User: The target is the Peptidase C-terminal archaeal/bacterial domain-containing protein from unclassified Bacteroides.

Target sequence: MRRYILIFFALFLSAQLFPQFSSDFIEQCSANSGKDATYLKDFQVILEAAQPSQLPPVARYPLVLSKNNIYRFSICTAEGSNGKAILQLYDSNKLIFSSYNKDTGEEYNPFNFMCQKTGIYHVFISFQEGKEGQAVGILSYVTK

Starting minibinder sequence: DNVPYELFIGQKGDDIRVFIYYKDKDLDTKLYEFFNRADSIEEAKEKVKWYKEHIFPDAKVGKMSLKEILKFPNVALQ

This is the structural model for those sequences.
């Protein structure tokens, strides 16, 4: 009975951490977008470290964004990740905004985007210095 | 400005999803984006109503099965 209790406690602890790490992490990150924003979707990312002599891995997600709306993007790095996550918004090949400026070290998280052109955009998620990591990106609609 | 988009609900058994179709008239490119999941058709309809009211007011609203969604280009299921 005591041995089963200890095993059962360890298994529960592991299970609680695993589901909370997936579900609660998304909810906590979404809450950081503020009360003036409504959740639209999330981007769950797991990336390996960059291979030697190769560019850092990047997760890419197409999005439809509509004119005359304010969107908010936020990025949260999972606890235990070696790298800190970066979220970038692109219009085709044009970088619109980045959550991280590698030249200054400044962070812009969350950031707003006033969409002036309906179309297909891309979210790029990566980790600083090409390190491995886990992250969630949040797209929200900002109420006017 | 009059870019057609369509919001639709796909269902395969208990797997219920909300999608958006968008056609870029300038590039003749089509995108079917998986937007969100729902636990019921009723929940999916409420999500579609909200998206139409706040984000895509000009969207048509349709219904499409998950089987038919796989026929569209640029649609990936997980």
């Amino acid at each position: 009975m005591r041995r089963y209790i200890l095993i059962f406690f360890a298994l529960f602890l592991s299970a609680q951490l695993f589901p909370q790490f997936s579900s609660d992490f998304i909810e906590q990150c979404s809450a950081n977008s503020g009360k003036d924003a409504t959740y639209l979707k999330d981007f769950q990312v797991i990336l390996e470290a960059a291979q030697p002599s190769q560019l850092p891995p990047v997760a890419r997600y197409p999005l439809v964004l509509s004119k005359n709306n304010i969107y908010r993007f936020s990025i949260c790095t999972a606890e235990g990740s070696n790298g800190k996550a970066i979220l970038q918004l692109y219009d085709s090949n044009k970088l619109i905004f980045s959550s991280y400026n590698k030249d200054t070290g400044e962070e812009y998280n969350p950031f707003n985007f006033m969409c002036q052109k309906t179309g297909i955009y891309h979210v790029f998620i990566s980790f600083q210095e090409g390190k491995e990591g886990q992250a969630v990106g949040i797209l929200s609609y900002v109420t006017k | 400005d009059n870019v057609p988009y369509e919001l639709f609900i796909g269902q395969k058994g208990d797997d219920i999803r909300v999608f958006i179709y968008y056609k870029d008239k300038d590039l003749d490119t089509k995108l079917y984006e998986f937007f969100n999941r729902a636990d019921s058709i009723e929940e999916a309809k409420e999500k579609v109503k909200w998206y139409k009211e706040h984000i895509f007011p000009d969207a048509k609203v349709g219904k499409m099965s998950l089987k038919e969604i796989l026929k569209f280009p640029n649609v990936a299921l997980q």

Advisor: All structures here are computer models, and the effects on binding are predicted from them rather than measured.

User: Is Leu31Lys in the binder predicted to be good or bad for binding?

Advisor: Bad, so the starting design remains the parent. Leu31, on the binder's third strand, rests against the target's Pro62, Leu63 and Ile120. With lysine there, no reliable bound arrangement emerges. The likely reason is that this nonpolar patch offers a charged group nothing in return for the water it must shed.

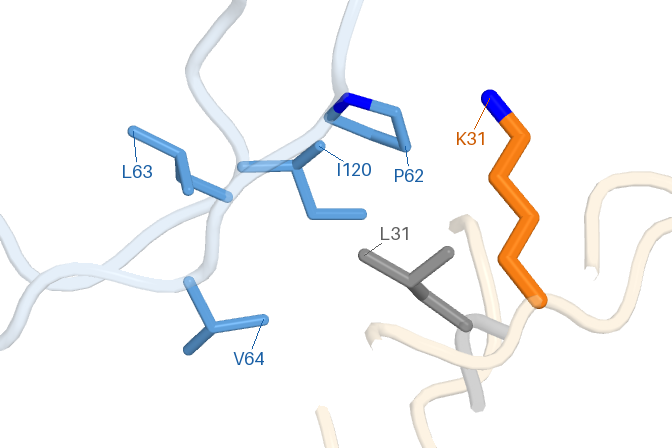
Leu31Lys is shown with the old side chain in gray, the new one in orange, and target residues Pro62, Leu63, Val64 and Ile120 in blue. The close-ups each come from a single predicted structure, whose polar contacts are dashed; the text goes by what most predictions agree on, which may be fewer bonds.

User: Does Glu33Phe reduce the binder's predicted hold on the target?

Advisor: Yes, the modelled hold is reduced, and the mutation is dropped. Glu33, also on the third strand, forms a salt bridge with target Lys41, lies against Leu63 and hydrogen-bonds to the backbone of Val64. A phenylalanine side chain can make neither polar interaction, which may be why this design cannot be placed with confidence.

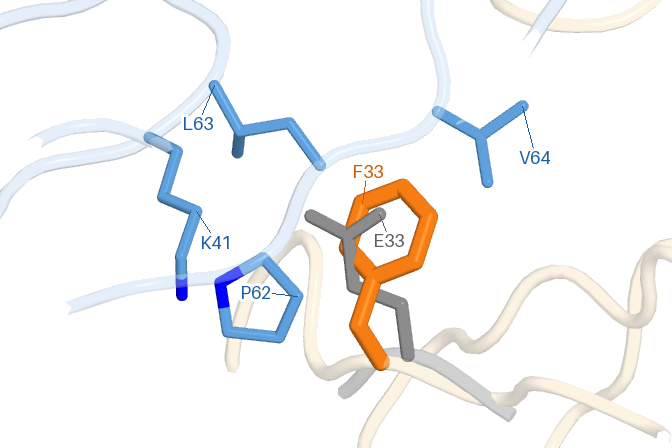
Glu33Phe is shown with target residues Lys41, Pro62, Leu63 and Val64.

User: Is the Ile55Thr design expected to be a poorer binder than the parent?

Advisor: Yes, it is predicted to be far poorer, so the parent stays. Ile55, in the binder's first helix, contacts target Leu40 and Tyr141, while its backbone hydrogen-bonds to target Ser66. The threonine design has no dependable docking position. A smaller, more polar side chain probably covers that hydrophobic surface badly.

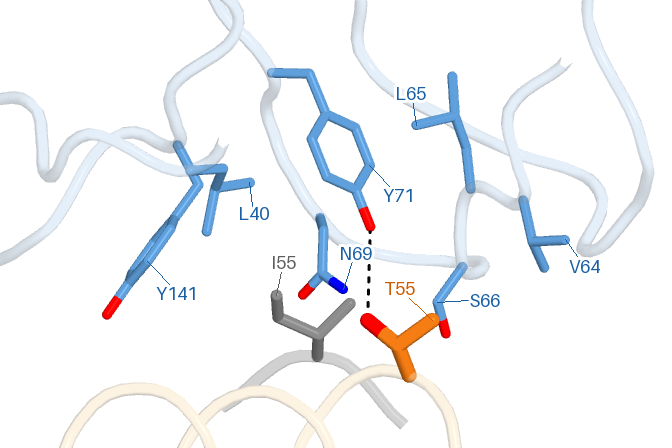
Ile55Thr is shown among target residues including Leu40, Ser66, Asn69 and Tyr141.

User: Good or bad for predicted binding: Tyr5Leu/Tyr22Ala?

Advisor: Good, and this design becomes the parent. On the binder's first strand, Tyr5 touches target Thr118, whereas Leu5 reaches Val64 as well. On the second strand, Tyr22 covers target Val64, Thr118, Gly119 and Ile120, and Ala22 keeps Val64 and Ile120. The binder shifts, bringing its Val3 against target Thr118. Removing bulky rings may let the surfaces settle together, but neither mutation can be credited alone.

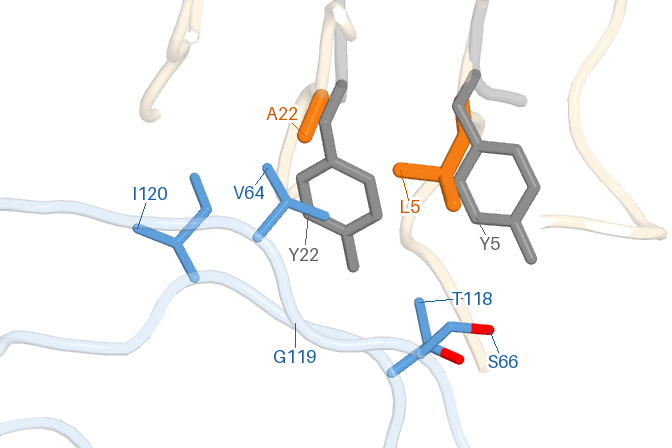
Tyr5Leu/Tyr22Ala is shown with target residues Val64, Ser66, Thr118, Gly119 and Ile120.

User: Does His54Met loosen the modelled hold on the target?

Advisor: Yes, the predicted hold is much weaker, and histidine stays. His54, in the binder's first helix, leans on target Tyr141, while methionine leaves the binder's placement uncertain. A flexible chain may be a poor substitute for a compact, polar ring beside that tyrosine.

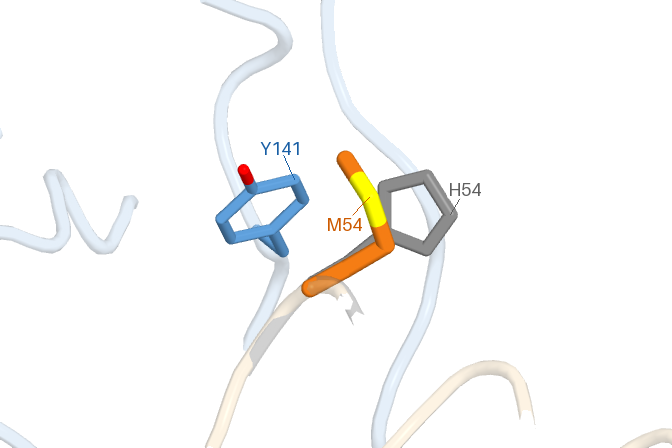
His54Met is shown beside target Tyr141.

User: Is Thr29Trp/Lys30Leu predicted to bind less well than the parent?

Advisor: Yes, far less well in the model, so neither mutation is kept. Both original residues, on the binder's third strand, only graze target Ile120. Leu30 now sits against it, but Trp29 finds no lasting partner. The binder moves, its Leu70 meets target Phe8, and its Glu33 loses the salt bridge to target Lys41. That loss plausibly outweighs the added nonpolar contact, though either mutation could be responsible.

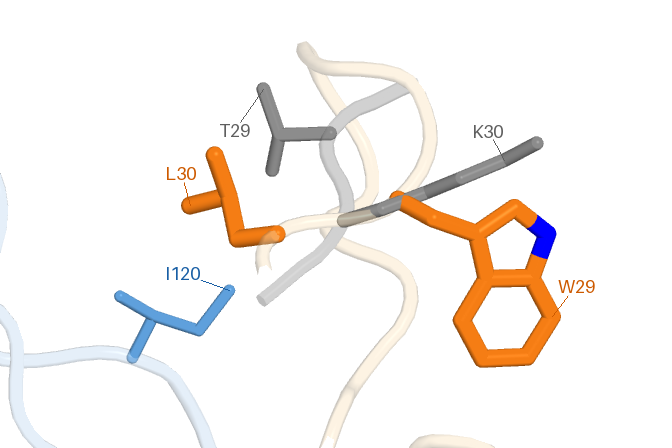
Thr29Trp/Lys30Leu is shown beside target Ile120.

User: Is Phe34Glu/Ile55Tyr good or bad for computed binding?

Advisor: Very bad, and the parent is unchanged. Binder Phe34, on the third strand, hydrogen-bonds through its backbone to target Lys41. Binder Ile55 lies against target Leu40 and Tyr141, with backbone hydrogen bonds to Ser66 and Asn69. The mutated design yields no trustworthy complex. Tyrosine may be too large for the isoleucine's place, or glutamate may unsettle the strand, but the effects cannot be separated.

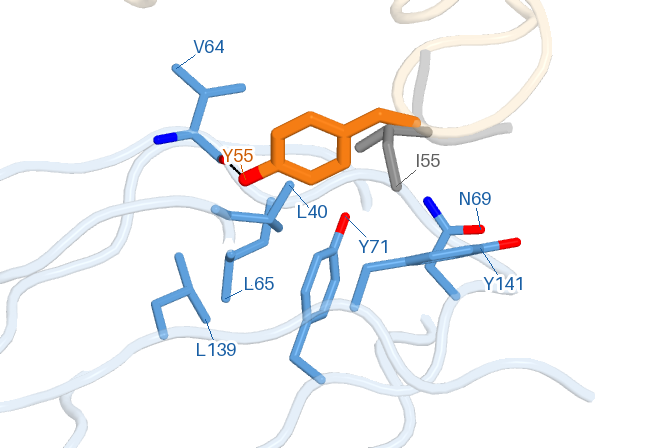
Ile55Tyr is shown among target residues including Leu40, Asn69, Tyr71 and Tyr141.

User: Does His54Trp weaken the predicted grip on the target?

Advisor: Yes, the modelled grip weakens, so the parent keeps His54. Where histidine sits against target Tyr141, tryptophan only brushes that residue and Asn69. Together with the methionine result, this suggests that histidine's size or polarity matters, and that an aromatic ring is not enough.

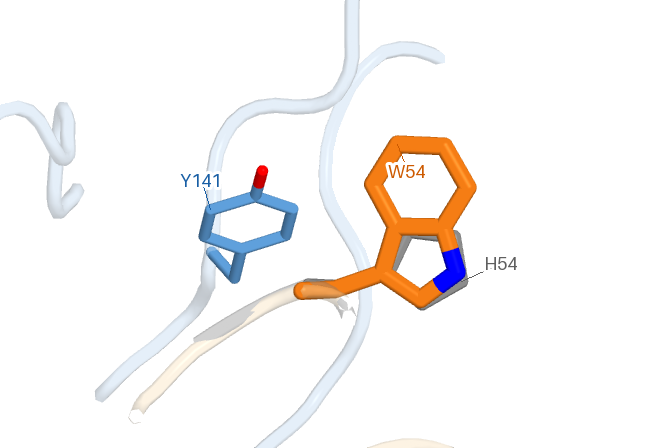
His54Trp is shown beside target Tyr141.

User: Is the Phe72Gln design a poorer predicted binder than the parent?

Advisor: No, it is predicted to be far better, and it becomes the parent. Position 72 lies in a binder loop, and neither phenylalanine nor glutamine makes consistent contact with the target, so the contacts do not explain the gain. An indirect effect on the loop's shape is possible.

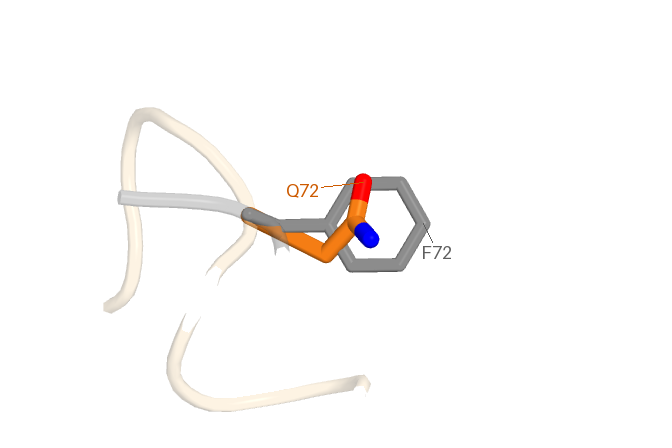
Phe72Gln is shown with the old binder laid onto the new pose and no target residue close enough to draw.

User: Good or bad for modelled binding: Glu33Ile?

Advisor: Bad, and it is not carried forward. Isoleucine touches target Pro62 and Ile120, giving up glutamate's salt bridge to Lys41, its contact with Leu63 and its hydrogen bond to the Val64 backbone. Binder Leu5 trades target Thr118 for Val64, and binder Asn36 gains a hydrogen bond to the backbone of target Leu40. Binder Ala22 and Leu31 lose target Val64 and Pro62, respectively. The new contacts apparently cannot replace the old.

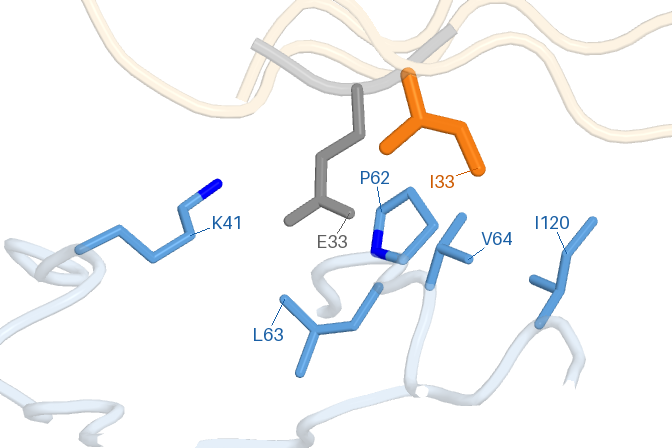
Glu33Ile is shown with target residues Lys41, Pro62, Leu63, Val64 and Ile120.

User: Does Phe35Leu reduce how well the binder is expected to hold on?

Advisor: No, the predicted hold becomes firmer, and this design is the new parent. Phe35, on the binder's third strand, only skims target Leu40 and Lys41, and leucine skims just Leu40. Such faint contacts do not account for the improvement, although the smaller side chain might fit better within the binder.

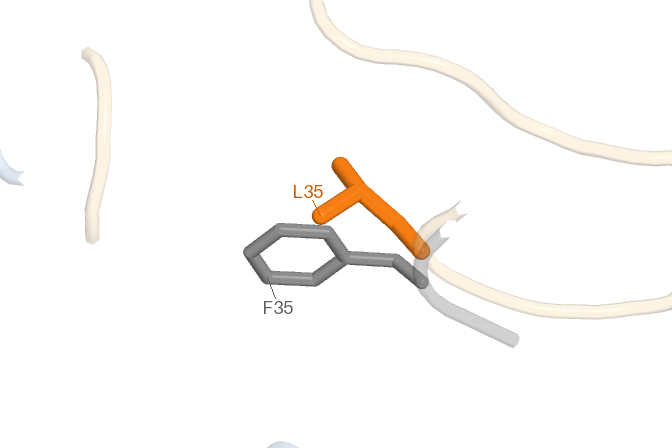
Phe35Leu is shown with no target residue near enough to draw.

User: On this parent, is Glu33Ile expected to give a poorer binder?

Advisor: Yes, the prediction is again poorer, and Glu33 stays. Isoleucine now lies against target Pro62 and Leu63, without the polar links to Lys41 and Val64. Binder Trp50 gains contact with target Tyr141, but binder Leu5, Ala22 and Leu31 part from target Thr118, Val64 and Pro62, respectively. As with phenylalanine, a nonpolar side chain seems unable to stand in for glutamate's charge and hydrogen bonding.

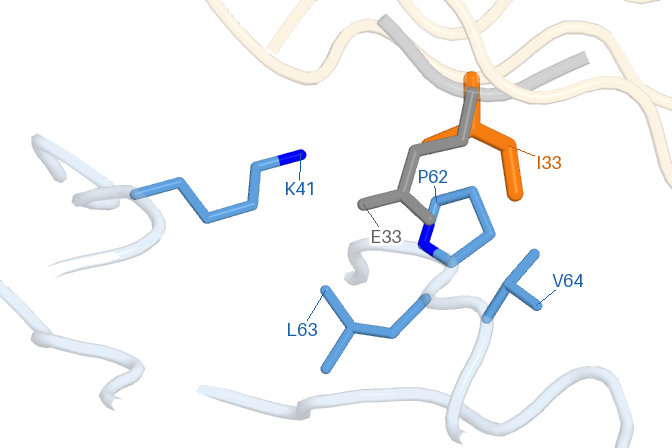
Glu33Ile is shown with target residues Lys41, Pro62, Leu63 and Val64.

User: Is Ile20Phe/His54Lys predicted to be good or bad for binding?

Advisor: Very bad, so both mutations are dropped. Ile20, on the binder's second strand, contacts target Val64, while binder His54 rests on target Tyr141 and makes a backbone hydrogen bond to it. With both replaced, no convincing binding mode appears. Phenylalanine may crowd the valine, and lysine lacks histidine's ring, but the share of each is unknown.

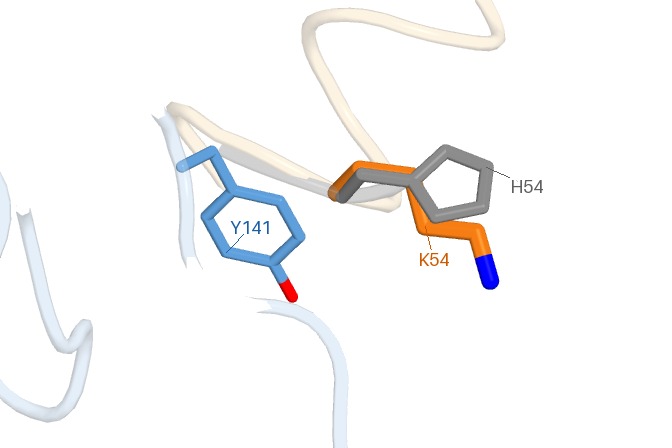
His54Lys is shown beside target Tyr141.

User: Does Ile20Glu/Asp58Glu lessen the computed hold on the target?

Advisor: Yes, the predicted hold falls sharply, and the parent stands. Binder Ile20 meets target Val64, whereas Asp58, in a binder loop, hardly reaches target Lys67. The new design's position on the target is unresolved. Putting a charge against valine looks more disruptive than lengthening an acidic loop residue, though neither mutation is examined alone.

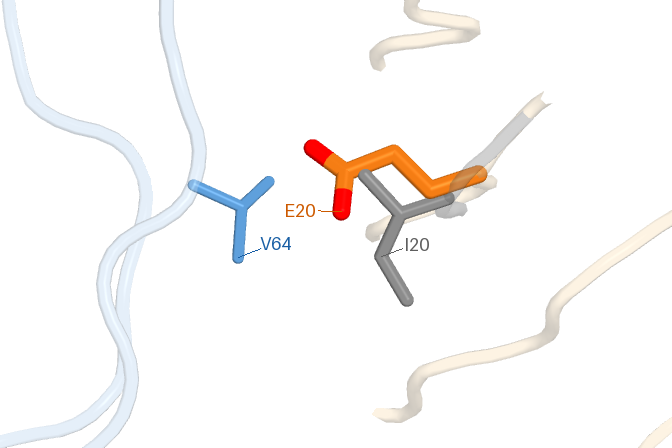
Ile20Glu is shown beside target Val64.

User: Is the Leu31Tyr design modelled as a poorer binder than the parent?

Advisor: Yes, it is predicted to be far poorer, so Leu31 is retained. Tyrosine keeps leucine's contacts with target Pro62 and Ile120, exchanges Leu63 for Val64 and adds a hydrogen bond to the Pro62 backbone. However, binder Ala22 loses target Val64, binder Ala76 loses target Pro62, and binder Phe34 loses its backbone hydrogen bond to target Lys41. The larger ring probably makes its own contacts at the expense of the surrounding fit.

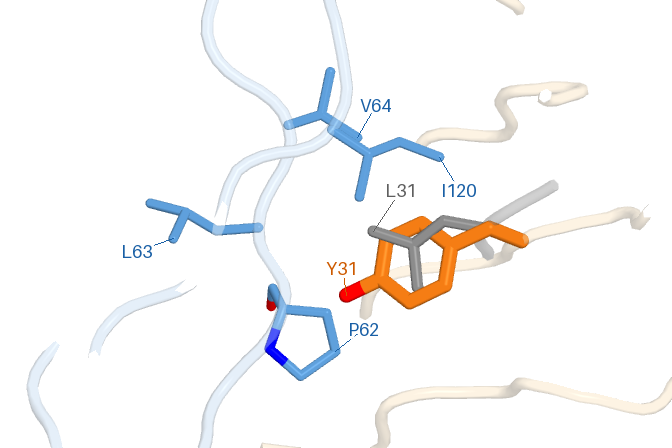
Leu31Tyr is shown with target residues Pro62, Leu63, Val64 and Ile120.

User: Good or bad for predicted binding: Asp1Lys?

Advisor: Neither, as predicted binding is about the same, and the parent is kept. Asp1, at the binder's N-terminus, forms a salt bridge with target Lys67. Lysine has no stable target contact, while binder Gln78 gains one with target Phe43. The terminal salt bridge may contribute little, or the new contact may offset its loss.

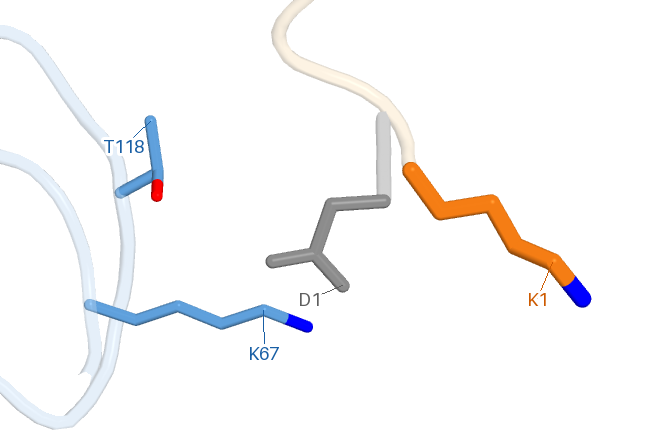
Asp1Lys is shown with target residues Lys67 and Thr118.

User: Which design is best overall?

Advisor: It is the one carrying Tyr5Leu/Tyr22Ala/Phe35Leu/Phe72Gln. It is predicted to bind far better than the starting design, and its interface is modelled with confidence.

Its sequence: DNVPLELFIGQKGDDIRVFIYAKDKDLDTKLYEFLNRADSIEEAKEKVKWYKEHIFPDAKVGKMSLKEILKQPNVALQ

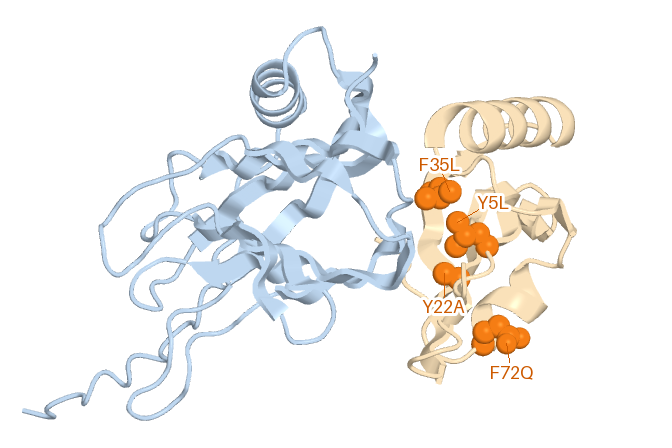
The whole final complex is shown with the target in pale blue, the binder in pale orange and the side chains that differ from the start as orange spheres.

User: What does this target want from a binder?

Advisor: The predictions favor modestly sized nonpolar side chains against target Pro62, Leu63, Val64, Thr118 and Ile120. The binder supplies Val3, Leu5, Ile20, Ala22 and Leu31, with its Phe56 also covering target Val64. Target Thr38, Leu40 and Tyr141 form another patch, met by binder Trp50, His54 and Ile55. There, histidine at 54 and isoleucine at 55 fare better than every replacement tried.

The predictions also favor glutamate at binder position 33, linking to target Lys41 and the Val64 backbone, alongside the backbone hydrogen bond from binder Phe34. Leucine at 35 and glutamine at 72 are preferred to phenylalanine, for reasons the contacts do not reveal.

In the binder, the models argue against lysine or a bulky ring at 31, nonpolar residues at 33 and threonine at 55. Charge or extra bulk at 20 is also suspect, though only from paired mutations. More broadly, they disfavor gaining a local contact at the cost of the polar links to target Lys41.